# Antibody mutations at the aromatic face of a cold-shock protein

The target was a cold-shock protein, from a family of small β-barrels that bind single-stranded nucleic acids. The site was an aromatic face of the barrel and its neighbouring loops.

Target sequence: MATGKVKWFNPDKGYGFITGDDGKDYFVHHSEIQVQGFRSLSEGQTVEFDPERGDKGPKAVRVRITA

Starting antibody Fv: VH: QVQLVQSGAEVKKPGSSVKVSCKASGGTFRNYLISWVRQAPGQGLEWMGWILPGYGLTNYAQKFQGRVIITADESSNTAYMELNSLKSEDTAVYYCAKDRNNYDPDIKPSDDNYLDIWGQGTMVTVSS VL: DIVLTQTPLSLPVSLGDQASISCRSSQSIVNVYGITQLHWYLQKPGQSPKLLIYKVSNRASGVPDRFSGSGSGTDFTLKISRVEAEDLGVYFCSQLSFGGIITFGAGTKLELK

Every structure here was modelled, and every gain, loss or retention of binding was judged by computation, not measurement. Numbering is sequential along each chain. H: and L: mark the antibody's heavy and light chains, and unprefixed residues belong to the target. Each mutant was built on and compared with the current lead, initially the starting Fv.

## Around Trp8 and the edges of the site

The first mutant combined H:leucine 57 to lysine, where the leucine met His29, with H:proline 109 to lysine, where the proline lay against Trp8. Predicted binding went down, and both were discarded. H:Lys57 still met His29 and H:Lys109 reached Trp8, Phe9 and Asn10, but H:Lys108 left Trp8. Losing proline's rigidity may have unsettled CDR-H3, although neither mutation was tested alone.

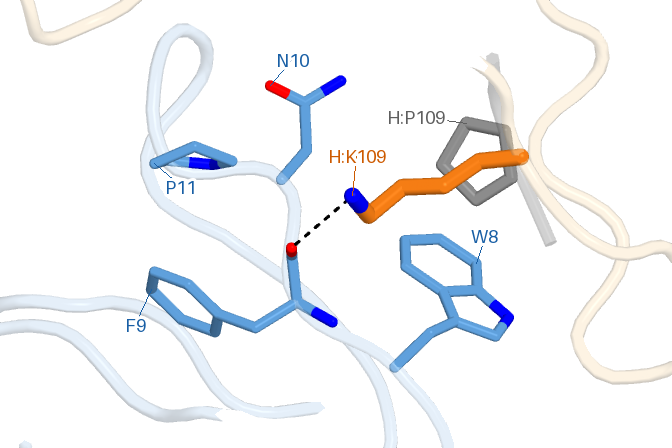
H:proline 109 to lysine near Trp8, Phe9 and Asn10, with the old side chain gray, the new one orange and target residues blue. These views use one predicted model apiece and draw its polar contacts as dashes; the description keeps to bonds found in a majority of the models.

H:isoleucine 107 to valine shortened a residue that grazed Trp8, while L:valine 32 to phenylalanine enlarged one resting on Phe38. With this pair, computed affinity held steady, and the lead was unchanged. Both replacements made the same contacts as before, so the added ring apparently found little extra surface to cover.

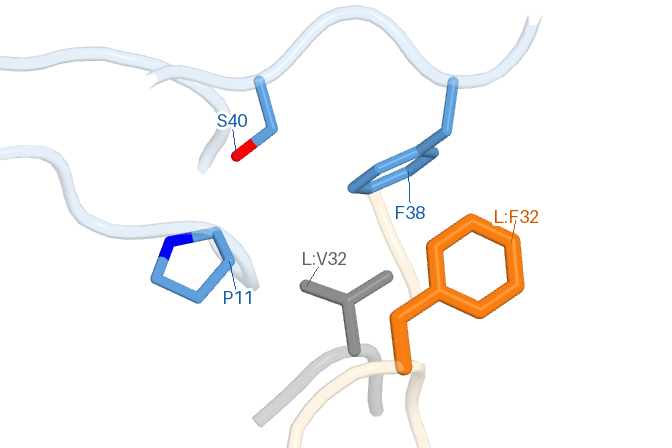
L:valine 32 to phenylalanine near Pro11 and Phe38.

H:tyrosine 103 to phenylalanine altered a ring lying against Trp8, Tyr15, Phe17 and Phe27. It came with H:lysine 108 to proline, at a residue that touched Trp8 and formed a salt bridge with Glu43. When these were applied, modelled binding stayed flat, and neither was retained. H:Phe103 kept all four aromatic partners, and H:Pro108 touched only Trp8. The hydroxyl and the salt bridge both seemed dispensable, unless their effects cancelled.

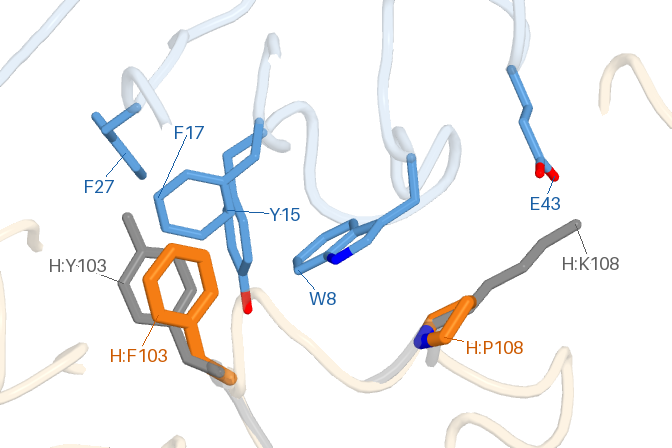
H:tyrosine 103 to phenylalanine and H:lysine 108 to proline, with Trp8, Tyr15, Phe17, Phe27 and Glu43.

H:glycine 54 to arginine added a long side chain at a position that only brushed Lys56. Predicted binding stayed put, and glycine remained. The arginine was equally marginal, probably too far from the target for its charge to matter.

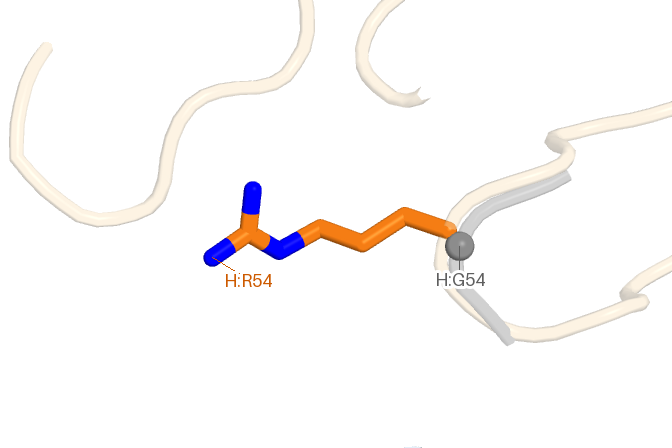
H:glycine 54 to arginine, with no target residue near enough to draw.

## Lys13 and the aromatic strands

H:leucine 33 to glutamate replaced a nonpolar contact with Lys13 and Tyr15, alongside a second use of H:tyrosine 103 to phenylalanine in the aromatic cluster. With these mutations, computed affinity rose, and the mutant became the current lead. H:Glu33 stayed against Lys13, formed a salt bridge with it and hydrogen-bonded to Tyr15, while H:Phe103 kept its four partners. Satisfying the lysine's charge and the tyrosine's hydroxyl plausibly explained the gain, though the glutamate was not introduced alone.

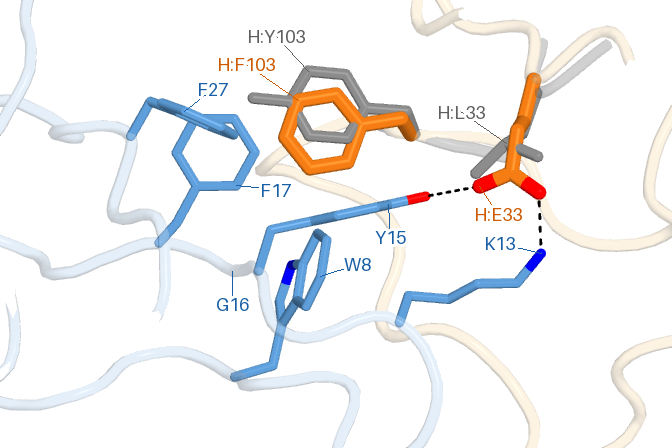
H:leucine 33 to glutamate and H:tyrosine 103 to phenylalanine, with Lys13, Tyr15, Phe17 and Phe27.

H:arginine 30 to methionine, at a residue skimming Lys56, was paired with H:leucine 57 to lysine, again beside His29. Modelled binding stayed level, and the pair was set aside. H:Met30 settled against Lys56 and H:Lys57 reached Phe27 as well as His29, but H:Phe103 left Trp8. Tolerance of H:Lys57 here cast suspicion on the proline substitution in the first mutant.

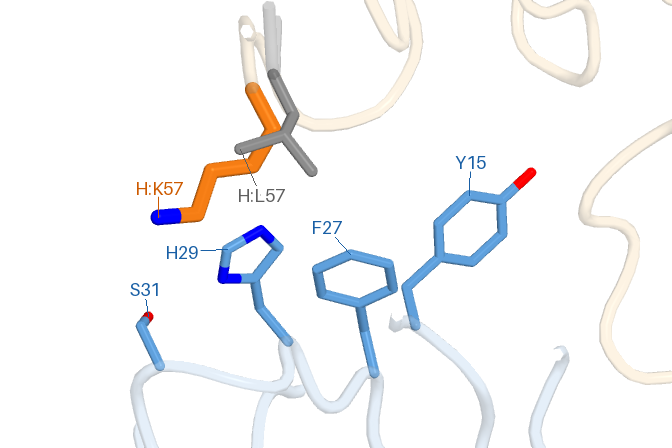
H:leucine 57 to lysine near Phe27 and His29.

H:glutamate 33 to lysine reversed the charge of the residue engaging Lys13 and Tyr15. Predicted binding fell sharply, and glutamate stayed. No reliable model of the complex emerged, so new contacts could not be assigned. The likely cause was the exchange of a salt bridge for repulsion from Lys13.

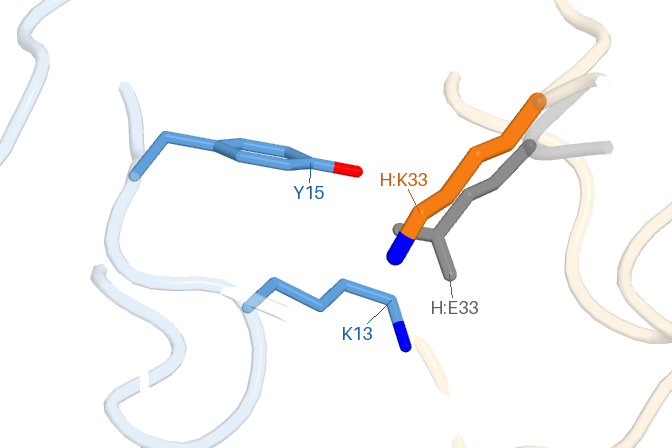
H:glutamate 33 to lysine, with Lys13 and Tyr15.

Three mutations then fell in CDR-H2: H:proline 53 to valine, H:tyrosine 55 to leucine and H:leucine 57 to phenylalanine. The proline had grazed Lys56, the tyrosine had covered Phe17 and Phe27, and the leucine had met His29. With all three, computed affinity rose, making this the current lead. H:Val53 had no lasting contact, H:Leu55 kept only Phe27, and H:Phe57 spanned Phe27 and His29, while H:Phe103 lost Trp8. The loop may have fitted better around Phe27, but no single mutation could be credited.

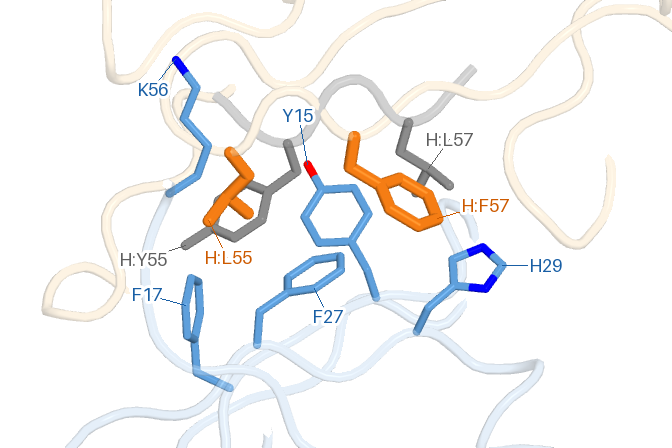
H:tyrosine 55 to leucine and H:leucine 57 to phenylalanine, with Phe17, Phe27 and His29.

## The Asp12 loop and outlying positions

H:leucine 55 to isoleucine, over Phe27, was joined by L:leucine 96 to glutamine, against Asp12 and Lys13, and L:glycine 99 to glutamate, whose backbone had hydrogen-bonded to that of Asp12. When these were applied, modelled binding stayed flat, and none was adopted. H:Ile55 kept Phe27, L:Gln96 largely withdrew, and L:Glu99 traded the hydrogen bond for contact with His30. New contacts, including L:Val32 with Pro11, may have offset the losses.

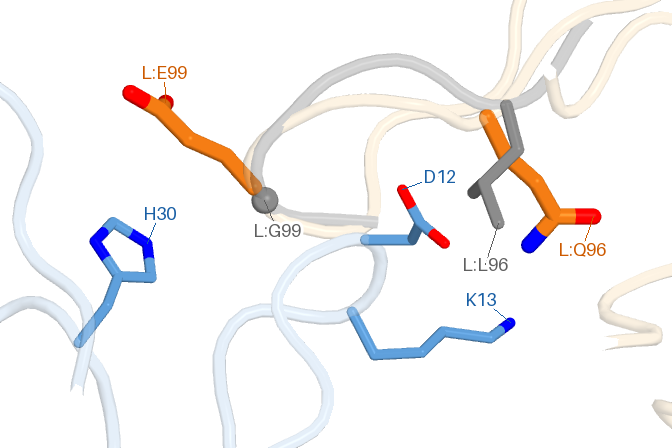
L:leucine 96 to glutamine and L:glycine 99 to glutamate, with Asp12, Lys13 and His30.

H:asparagine 31 to phenylalanine changed a CDR-H1 residue with no persistent target contact. Predicted binding went up, and the mutant became the current lead. The phenylalanine also stayed clear of the target, while the H:Glu74 salt bridge to Lys56 and the H:Pro105 backbone hydrogen bond to Lys7 disappeared. These contacts did not explain the gain, although an effect on loop shape was possible.

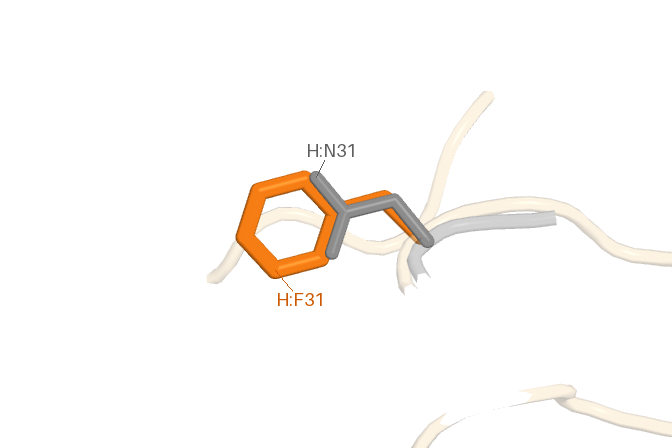
H:asparagine 31 to phenylalanine, with no target residue near enough to draw.

H:isoleucine 107 to methionine revisited the position grazing Trp8. Computed affinity held steady, and isoleucine was kept. Methionine made equally little contact, suggesting a largely exposed position, though H:Pro105 regained its bond to Lys7 and H:Lys108 returned to Trp8.

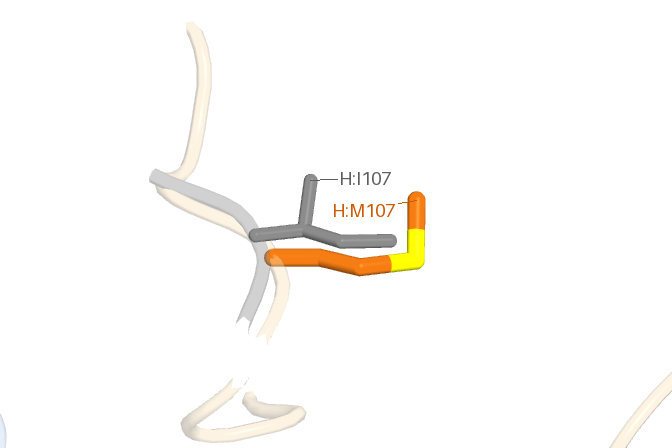
H:isoleucine 107 to methionine, with no target residue near enough to draw.

H:phenylalanine 57 to leucine removed the ring spanning Phe27 and His29, and H:aspartate 106 to alanine removed a salt bridge to Lys7. Modelled binding stayed flat, leaving the lead in place. H:Leu57 held only Phe27, and H:Ala106 scarcely reached Lys7. The aspartate had also sat near Asp25, so relief of that repulsion may have balanced the lost attraction. The ring at H:57 appeared nonessential.

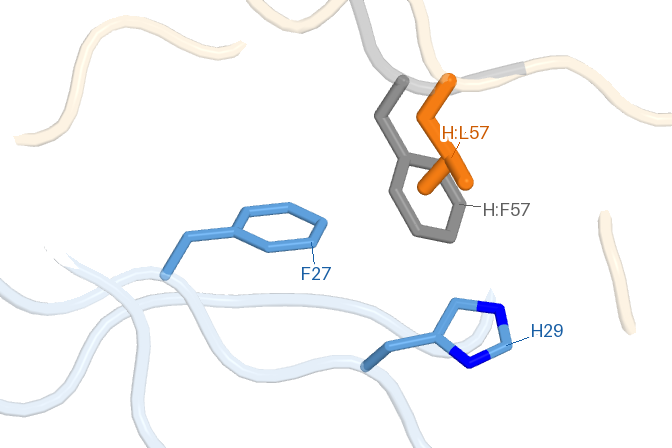
H:phenylalanine 57 to leucine near Phe27 and His29.

L:leucine 96 to isoleucine reshaped the side chain against Asp12 and Lys13. Predicted binding stayed put, and leucine remained. Like glutamine before it, isoleucine made only glancing contact, implying that this packing contributed little.

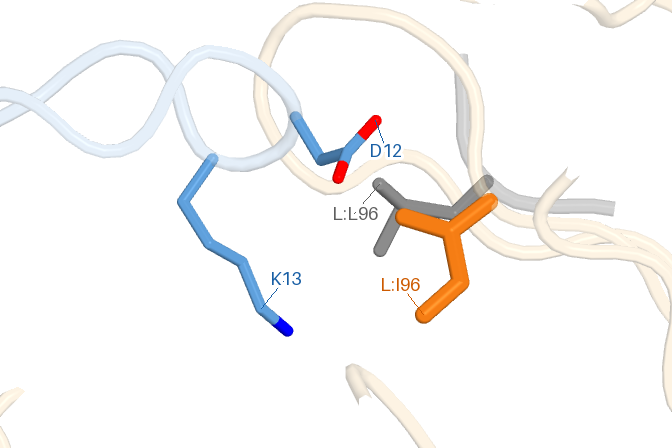
L:leucine 96 to isoleucine, with Asp12 and Lys13.

## Heavy-chain contacts around Tyr15

H:glutamate 33 to aspartate shortened the partner of Lys13 and Tyr15. It came with H:leucine 55 to tyrosine, over Phe27, and H:isoleucine 107 to lysine, at the fringe of Trp8. With this set, computed affinity fell, and the mutant was dropped. H:Asp33 kept both polar bonds, but neither it nor H:Asn113 still lay snugly against Lys13. H:Tyr55 spread across Phe17, Phe27, Lys56 and Gly57, and H:Lys107 remained peripheral. Looser enclosure of Lys13 or the bulkier tyrosine could have been responsible.

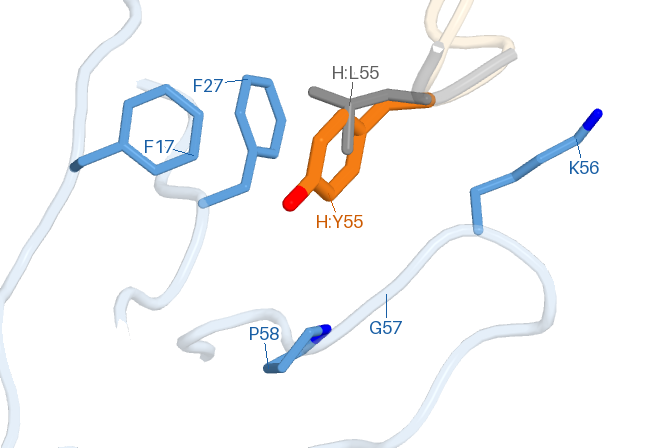
H:leucine 55 to tyrosine, with Phe17, Phe27, Lys56 and Gly57.

H:tryptophan 50 to glutamate replaced a ring against Tyr15, together with H:phenylalanine 103 to tyrosine, against Tyr15 and Phe17, and L:valine 32 to leucine, against Phe38. When these were applied, modelled binding went down, and the lead stood. H:Tyr103 and L:Leu32 kept their partners. H:Glu50 formed a salt bridge with Lys13, but H:Glu33 and H:Asn113 lost their close packing with that lysine. Since H:Glu33 and H:Asp99 already paired with it, a third carboxylate may have crowded the site at the cost of an aromatic contact, though this mutation was not isolated.

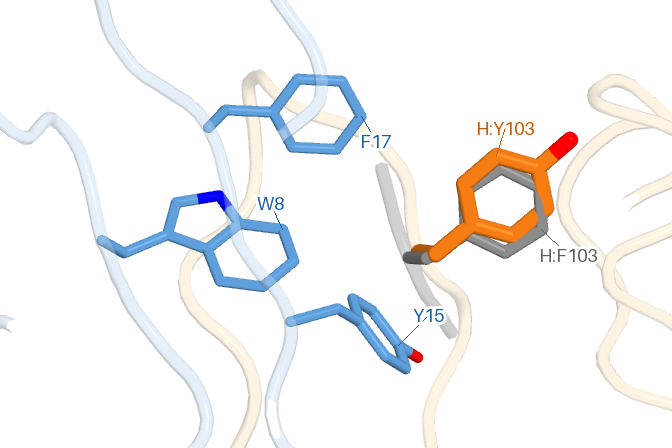
H:phenylalanine 103 to tyrosine, with Trp8, Tyr15 and Phe17.

## What the target wants from a binder

The best design was the lead that gained H:Phe31, and it also carried H:Glu33, H:Val53, H:Leu55, H:Phe57 and H:Phe103. Its interface was confidently modelled, and it was predicted to bind far better than the starting Fv.

Final sequence: VH: QVQLVQSGAEVKKPGSSVKVSCKASGGTFRFYEISWVRQAPGQGLEWMGWILVGLGFTNYAQKFQGRVIITADESSNTAYMELNSLKSEDTAVYYCAKDRNNFDPDIKPSDDNYLDIWGQGTMVTVSS VL: DIVLTQTPLSLPVSLGDQASISCRSSQSIVNVYGITQLHWYLQKPGQSPKLLIYKVSNRASGVPDRFSGSGSGTDFTLKISRVEAEDLGVYFCSQLSFGGIITFGAGTKLELK

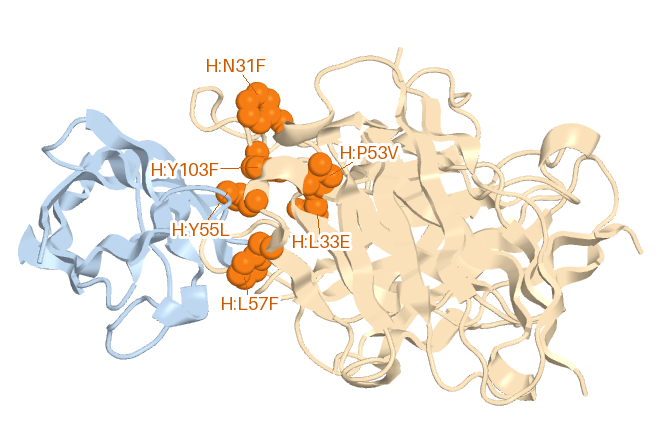
The final complex, with the target pale blue, the binder pale orange and side chains that differ from the start as orange spheres.

The predictions favored glutamate at H:33, joining H:Asp99 at Lys13 and hydrogen-bonding to Tyr15. They favored nonpolar cover for the aromatic face: H:Trp50 and H:Leu52 at Tyr15, H:Phe103 across Tyr15 and Phe17, leucine or isoleucine at H:55 and phenylalanine or leucine at H:57 over Phe27, and H:Pro109 against Trp8. Phenylalanine was preferred at H:31 for unclear reasons. Hydrogen bonds to Asp12 from H:Asn113, L:Asn31 and L:Gln37 persisted, but those residues were never varied.

The clearest thing to avoid was a positive charge at H:33. Less certainly, the predictions argued against shortening that glutamate, restoring H:Tyr55, adding another acid in place of H:Trp50 or replacing H:Pro109. Changes at H:54, H:107, L:32 and L:96 brought no predicted gain, and extra contacts alone did not guarantee one.